How can a helical binder cover exposed nonpolar side chains while satisfying the charges and backbone groups around them? That is the problem posed by this site on UPF0102 protein GX755_04720 from Bacillota, where a helix mixing acidic and hydrophobic residues lies beside strands and loops. All structures and outcomes here are model predictions, and none comes from an experiment.

Target sequence: MKDKMKDKRKQTGQLGEEIALAYLLDQGYRLLTRNYQCSLGEVDLIVAKQDTLVFVEVRTRHGVRYGSPEESVSRTKRDRVRRVAQYYLKSYSNKDVPIRFDVVGIALGSQNEVVKLNHIQGAF

Starting minibinder, 87 residues: MSEEEEKRYRIQRRLDIASKILEREGRKIWEEAKKAGYSYLKVIQKFAELRNEFVELVSDELLDNEEEAAKVFEKILMAFMARLRSQ

Predicted complex (target, then binder):
């Protein structure tokens, strides 16, 4: 191996984000930005569908039986994502655009196969 | 005329070549899905894996043009998924 797998095991979240993105695109969403970062925090995906701007948190886990539901995003994380959304909107032409905060939960099996995907619209 | 314009022209040519490769590989996934009866989630995962390969294929050429690469990828994804829906 040219390097110690490059710690590819830590790419579980990256795989989950790719799966979530492919799913959202298939559902008619349009990608605006990935991995948006600002001084207030980060958001995994920013997408749009029709006139709604959607900020998406992607949660990826192995073994669904031990994982928390994808609905359990901490209050601190929710507040941070809301602040990041406000910052993103400073550069957006329509500050009255409807916005929504979604969670996509992905469960992977032991061989990284997707066993479950749950898209919670308006999760917070 | 400028060096920046020439660089962007070369990048666009590389993106065109990469998009043809992705269309071919996406068609292979579509044919496998039809023959093997892939579930929806398995098709989505195969496409996500194809995107990872695409990013690796073109990233040496497109480090400063991520937005252009994203646009190409999205167009290919949408075309690929449309073919799957039509059977």
């Amino acid at each position: 191996m040219k390097d110690k797998m490059k710690d590819k095991r830590k790419q579980t979240g990256q795989l989950g984000e790719e799966i979530a993105l492919a799913y959202l695109l298939d559902q008619g969403y349009r990608l605006l930005t990935r991995n948006y970062q600002c001084s207030l925090g980060e958001v995994d995906l920013i997408v749009a569908k029709q006139d709604t701007l959607v900020f998406v948190e992607v949660r990826t886990r192995h073994g669904v039986r031990y994982g928390s539901p994808e609905e359990s995003v901490s209050r601190t994380k929710r507040d941070r994502v809301r602040r990041v959304a406000q910052y993103y909107l400073k550069s957006y032409s329509n500050k009255d655009v409807p916005i929504r905060f979604d969670v996509v939960g992905i469960a992977l099996g032991s061989q990284n196969e997707v066993v479950k995907l749950n898209h919670i619209q308006g999760a917070f | 005329m400028s060096e920046e314009e020439e660089k962007r022209y070369r990048i666009q040519r590389r993106l065109d070549i990469a998009s043809k490769i992705l269309e071919r590989e996406g068609r292979k996934i579509w044919e496998e899905a039809k023959k093997a009866g892939y579930s929806y989630l398995k098709v989505i995962q195969k496409f996500a894996e194809l995107r990872n390969e695409f990013v690796e294929l073109v990233s040496d050429e497109l480090l400063d043009n991520e937005e252009e690469a994203a646009k190409v990828f999205e167009k290919i994804l949408m075309a690929f998924m449309a073919r799957l829906r039509s059977q």

At the start, the binder's second helix runs along the target helix from E18 to Q27 and reaches the target segment around V114. Its third helix meets target A22, L25 and D26. Every swap is in the binder, and each mutant is made from, and compared with, the best design so far.

## Mutant 1

What happens with Q45->F and F47->Y, both in the second helix?

Prediction: The effect is strongly negative, and no reliable bound arrangement emerges. Binder Q45 lies against target I19, E113 and V114 and hydrogen bonds to the backbone of N112 and V114. Phenylalanine cannot make those bonds. Since binder F47 has no steady target contact, position 45 is the likelier cause.

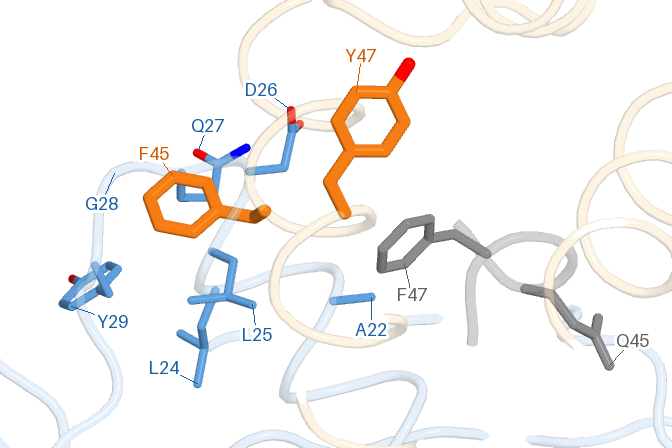
Q45->F and F47->Y are overlaid on the starting pose, with old side chains gray, new ones orange and target residues, including A22, L25 and D26, blue. Only one of the repeated predictions is pictured each time, with dashes for its possible hydrogen bonds; a bond that most other predictions lack is treated as absent in the text.

## Mutant 2

How does the second helix respond to L41->V with Q45->R?

Prediction: Modelled affinity falls sharply, leaving the binder's placement uncertain. Binder L41 normally rests on target V114, K116 and L117, which the shorter valine may struggle to span. Arginine can donate hydrogen bonds, but its length and charge may not suit the space that glutamine's amide occupies.

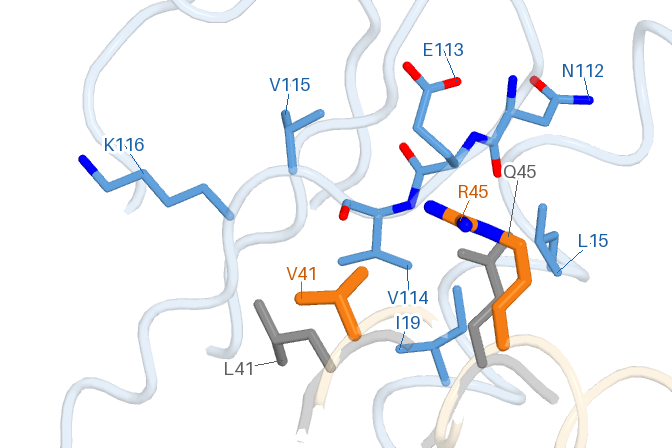
L41->V and Q45->R are overlaid on the starting pose near target I19, N112, V114 and K116.

## Mutant 3

What follows from combining L41->K, R51->L and R85->M?

Prediction: The effect is large and negative, with no convincing complex. The swaps put a charge on the hydrophobic contact with target V114 and L117. They also remove the salt bridges from binder R51 to target E18 and from binder R85 to target D26. Any of these could contribute.

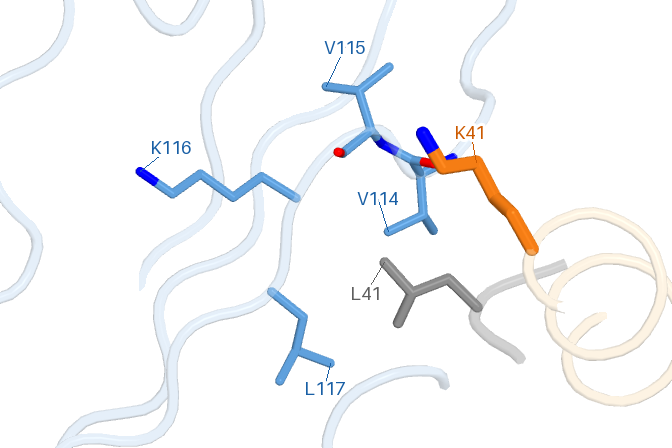
L41->K is overlaid on the starting pose beside target V114, K116 and L117.

## Mutant 4

Suppose the second helix takes Y40->F, Q45->K and K46->E. What results?

Prediction: Expected affinity falls steeply, and the binder cannot be placed reliably. Binder Y40 lies against target Y23 and D26 and hydrogen bonds to D26 and Q27. Phenylalanine keeps the ring but lacks the bonding hydroxyl. The Q45 amide disappears too, so both losses are suspects, whereas binder K46 has no regular target partner.

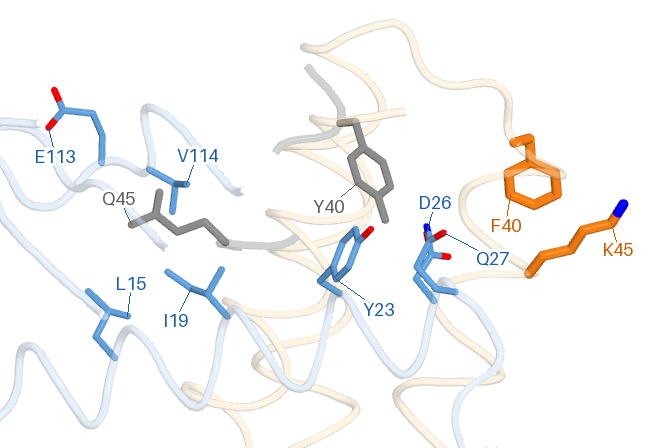
Y40->F and Q45->K are overlaid on the starting pose near target Y23, D26, Q27 and V114.

## Mutant 5

What do I44->V and N52->A in the second helix do alongside E74->M in the third?

Prediction: Their effect is strongly negative, and the bound geometry becomes uncertain. Binder I44 sits among target A22, Y23 and D26, while N52 touches target E18 and E74 touches target L25. Shortening the first two side chains may loosen the fit between the helices, though no swap is isolated.

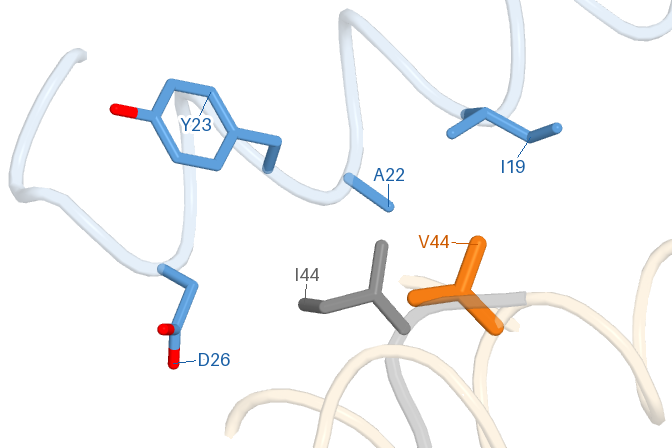
I44->V is shown with target I19, A22, Y23 and D26.

## Mutant 6

How does N65->D in a loop fare with M78->R and A79->K in the third helix?

Prediction: Computed affinity rises greatly, and all three swaps are carried forward. Binder M78 has no steady target contact, but R78 hydrogen bonds to the backbone of target L25 and Y29. Binder L77 also gains contact with target D26. Arginine suits the exposed carbonyls at a helix end, yet it cannot take sole credit. D65 and K79 have no lasting target partners but might affect the binder's own structure.

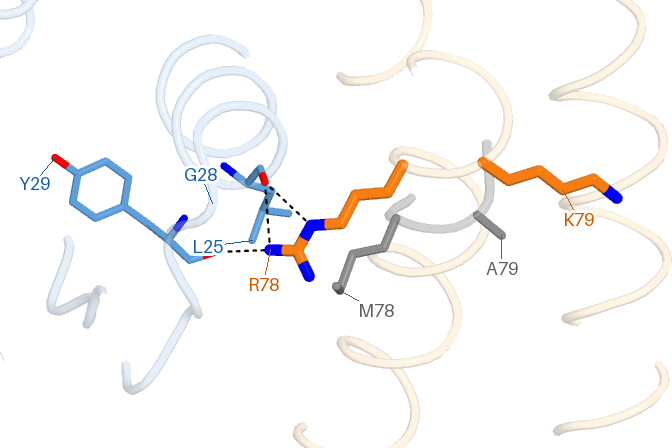
M78->R and A79->K appear with target L25, G28 and Y29.

## Mutant 7

Which way does the design move with Y40->H and R78->I?

Prediction: The effect is strongly negative, and the binder shifts on the target. H40 keeps a hydrogen bond to target D26 but loses Q27 and the packing against Y23. I78 touches target L25 without bonding to its backbone. Elsewhere, binder L41 loses target K116 and Q45 loses target I19. New contacts, such as binder E74 with target L31, apparently do not compensate.

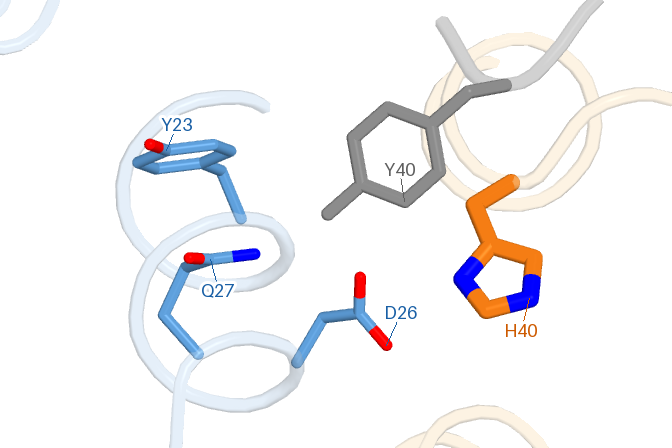
Y40->H is drawn beside target Y23, D26 and Q27.

## Mutant 8

What comes of Q45->H in the second helix and L77->I in the third?

Prediction: Modelled affinity falls. H45 still lies against target I19, E113 and V114 but lacks glutamine's backbone hydrogen bonds. I77, branched nearer its backbone than leucine, keeps target A22 and loses L25 and D26. Either the missing bonds or the reduced coverage could account for the decline.

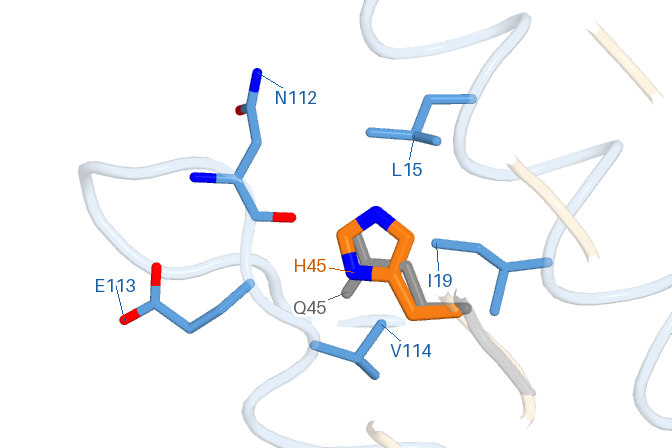
Q45->H is shown among target I19, N112, E113 and V114.

## Mutant 9

Consider Y40->K, R78->Y and R85->N together. What is the effect?

Prediction: It is large and negative, and no dependable pose is found. All three original side chains make polar contacts near the end of the target helix: Y40 with D26 and Q27, R78 with the backbone, and R85 through a salt bridge to D26. Replacing them together probably dismantles that network.

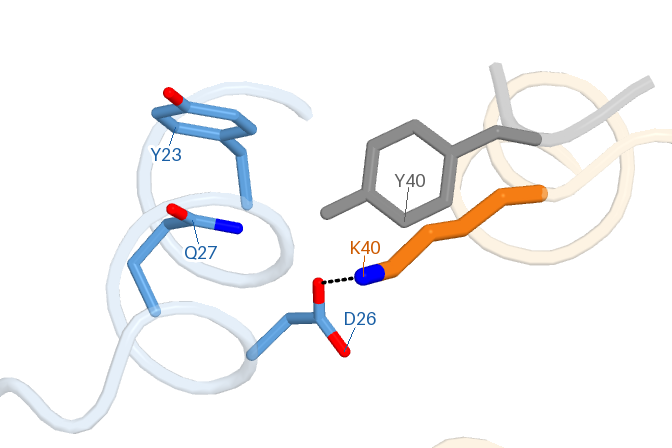
Y40->K appears with target Y23, D26 and Q27.

## Mutant 10

How do Y40->R, R51->F and F73->V change the design?

Prediction: Expected affinity falls a long way, and the pose moves. R40 forms a salt bridge with target D26 but gives up Y23 and Q27. F51 loses the salt bridge to target E18 and only grazes R34, while V73 leaves target L25. Binder R78 also loses its backbone bonds. The new charge pair seems too little to offset all this.

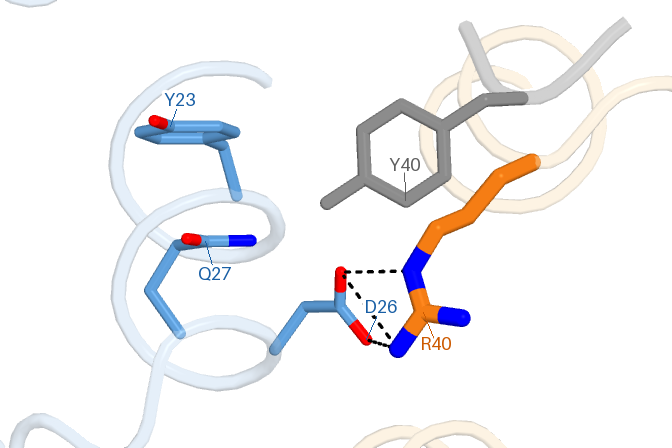
Y40->R is drawn with target Y23, D26 and Q27.

## Mutant 11

What about the neighboring second-helix swaps R51->F and N52->K?

Prediction: A strongly negative effect follows, with no trustworthy placement of the binder. Binder R51 pairs with target E18 and touches L21, although it sits near the like charge of target R34. Binder N52 also touches E18. Phenylalanine may be too nonpolar for this charged edge, but this mutant alone cannot separate the two swaps.

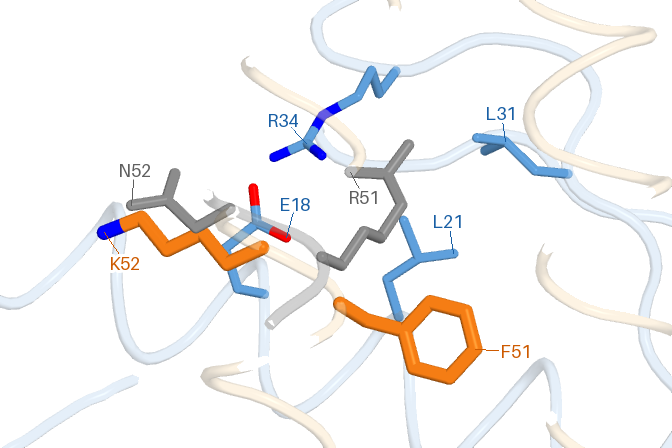
R51->F and N52->K are overlaid on the earlier pose near target E18, L21, L31 and R34.

## Mutant 12

Where do Q45->G, N52->E and R78->N lead?

Prediction: Computed affinity falls sharply. With no side chain, G45 loses the backbone hydrogen bonds and only brushes target I19 and V114. N78 scarcely reaches target L25. E52 still touches target E18, but now sets one acid beside another. Both the emptied space at position 45 and charge repulsion are plausible causes.

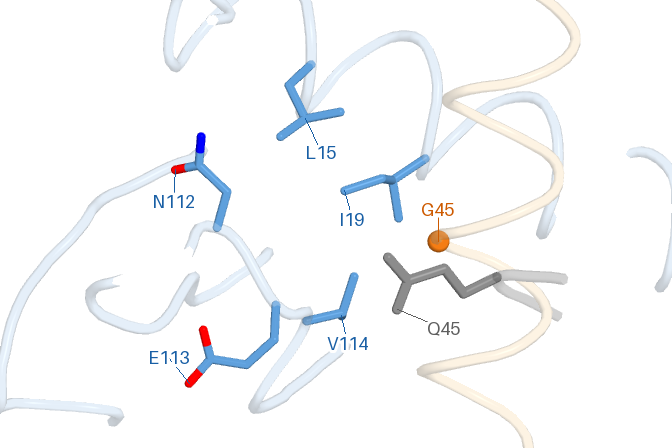
Q45->G is shown with target I19, N112, E113 and V114.

## Mutant 13

What happens with Y40->L and I44->V, one helical turn apart?

Prediction: The effect is heavily negative, and the complex is no longer well defined. Binder Y40 and I44 together cover target Y23 and D26. Leucine cannot make tyrosine's hydrogen bonds, and valine trims the adjacent packing, so the pair probably weakens the same patch from two sides.

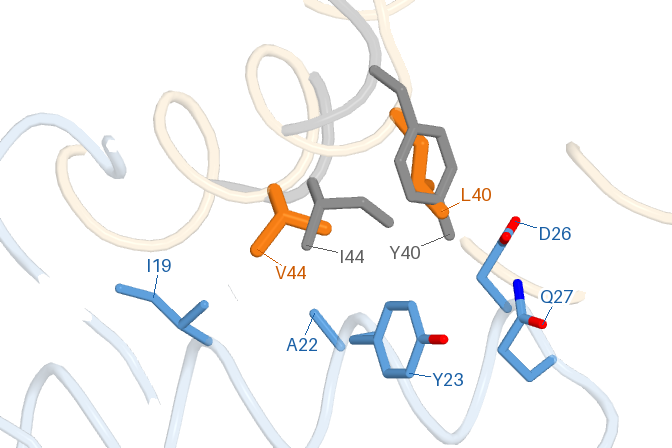
Y40->L and I44->V appear beside target A22, Y23, D26 and Q27.

## Mutant 14

How does the design fare with Y40->S and R78->W?

Prediction: Modelled affinity falls steeply, without a credible bound pose. Serine has a hydroxyl but is probably too short to bond with target D26 and Q27 as tyrosine does, and it offers target Y23 no ring. Bulky tryptophan may also fit poorly near target L25 and Y29.

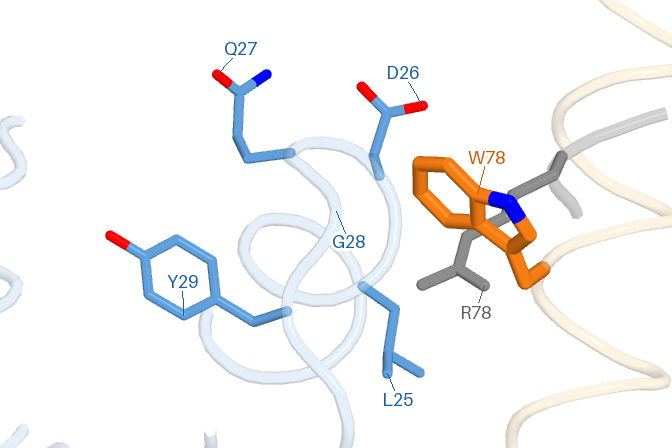
R78->W is drawn with target L25 through Y29.

## Mutant 15

What results from pairing R51->Y with N52->K?

Prediction: The effect is positive, and both swaps join the best design so far. Y51 keeps contact with target L21, giving up the E18 salt bridge but removing a positive charge near target R34. K52 lies against target E18. Mutant 11 differs only in lacking the hydroxyl at position 51, so that group separates the two outcomes. It may suit these polar surroundings, although no modelled hydrogen bond explains the difference.

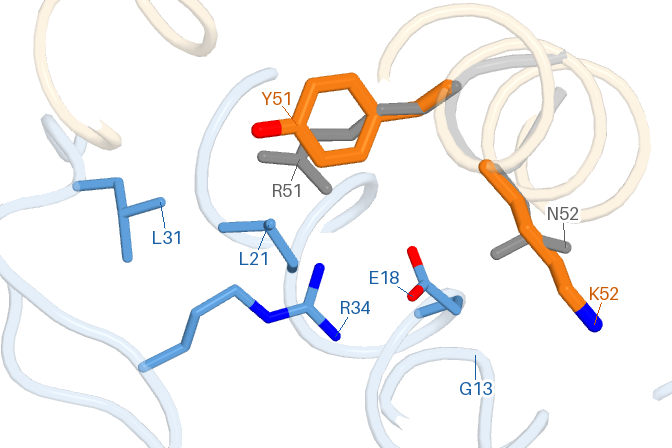
R51->Y and N52->K are shown with target E18, L21, L31 and R34.

## Mutant 16

What do L41->I in the second helix and E74->F in the third bring?

Prediction: Expected affinity falls greatly. I41 retains target V114 but loses K116 and L117, suggesting that leucine's shape matters as well as its hydrophobicity. F74 touches target L25, as the glutamate does. Binder Y51 gains contact with target E18, but binder E66 and R78 lose hydrogen bonds to the target backbone, so the cause may extend beyond position 41.

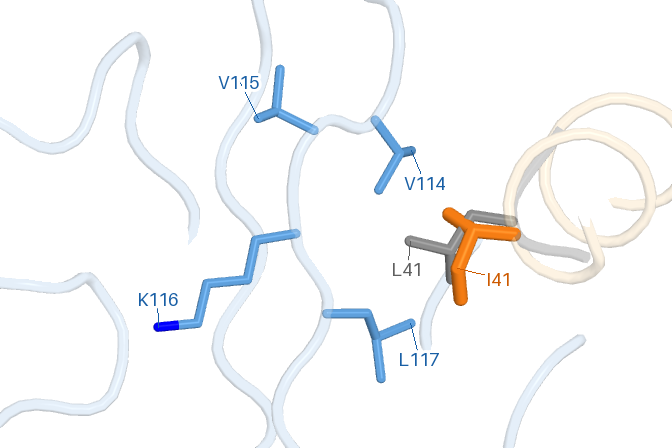
L41->I appears beside target V114, K116 and L117.

## Mutant 17

How do V55->L and L57->N, late in the second helix, affect the design?

Prediction: Computed affinity rises, and both swaps are kept. Neither original residue contacts the target steadily. L55 just reaches target R34, and N57 has no steady partner. Meanwhile binder E66 loses a hydrogen bond to the R34 backbone, and binder E67 loses a salt bridge to target R30. These contacts do not explain the gain.

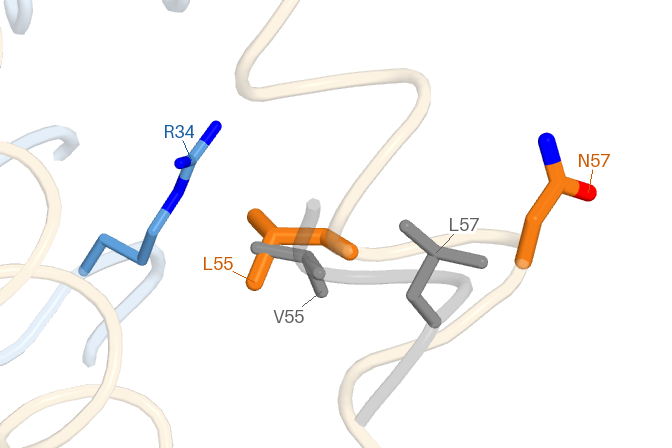
V55->L and L57->N are drawn with target R34.

## Mutant 18

Suppose Q45->D is combined with L55->A. What follows?

Prediction: The effect is strongly negative, and the binder's position becomes unclear. Aspartate is shorter than glutamine, lacks its hydrogen bond donor and would bring negative charge near target E113. Alanine would probably also lose the light touch on target R34, though position 45 has more contacts at stake.

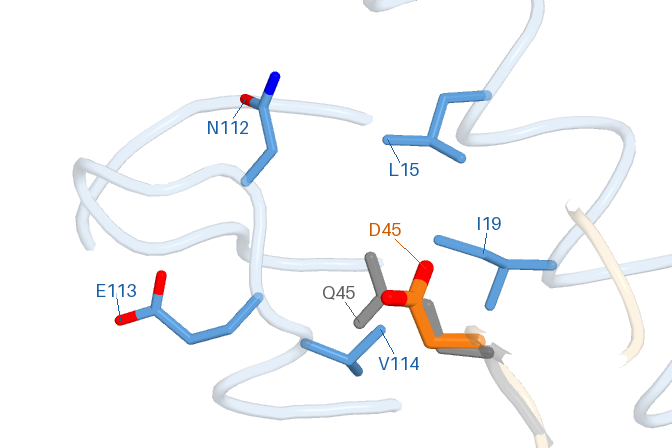
Q45->D is shown among target I19, N112, E113 and V114.

## Mutant 19

What is the effect of K52->R with R78->S?

Prediction: Modelled affinity is about unchanged, so neither swap is kept. R52 still touches target E18 and adds a hydrogen bond to the backbone of target Q11. S78 loses the bond to the backbone of target L25. The changes may cancel, or binder R78 may matter less than its contacts suggest.

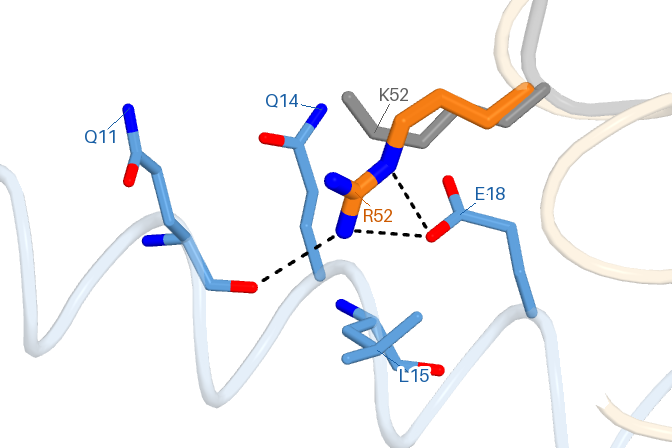
K52->R appears with target Q11, Q14, L15 and E18.

## What the target asks of a binder

The best design overall is mutant 17, with predicted affinity far above the start and a confidently modelled interface. It carries R51->Y, N52->K, V55->L, L57->N, N65->D, M78->R and A79->K.

Final sequence: MSEEEEKRYRIQRRLDIASKILEREGRKIWEEAKKAGYSYLKVIQKFAELYKEFLENVSDELLDDEEEAAKVFEKILRKFMARLRSQ

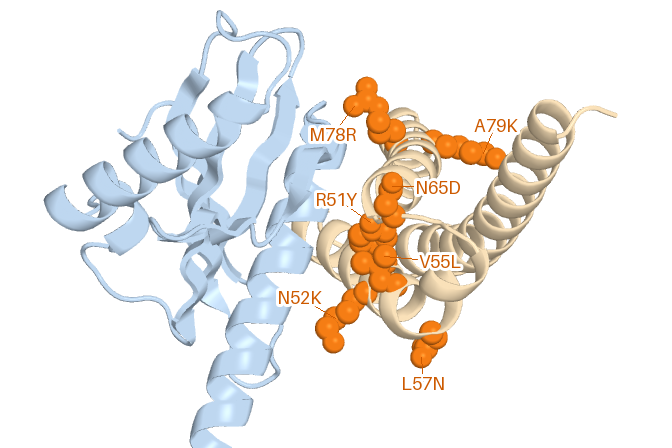
The final complex shows the target in pale blue and the binder in pale orange, with side chains that differ from the start as orange spheres.

The predictions favor keeping the core of the binder's second helix. Y40 offers a ring to target Y23 and a hydroxyl to D26 and Q27. L41 spans target V114, K116 and L117, I44 fits against the target helix, and the neutral amide of Q45 bonds to the backbone of target N112 and V114. Every mutant altering one of these four fares worse, although always with other swaps present.

Around that core, the favored design covers target A22 and L25 with hydrophobic F73 and L77, and pairs R85 with target D26. Near target E18 and L21, the predictions prefer tyrosine at position 51 beside a long, positive side chain at 52. Arginine at 78 reaches the target backbone but appears replaceable in at least one setting.

The predictions argue against shrinking or rebranching the core's hydrophobic side chains, placing charges at positions 40, 41 or 45, and using a purely nonpolar side chain at 51.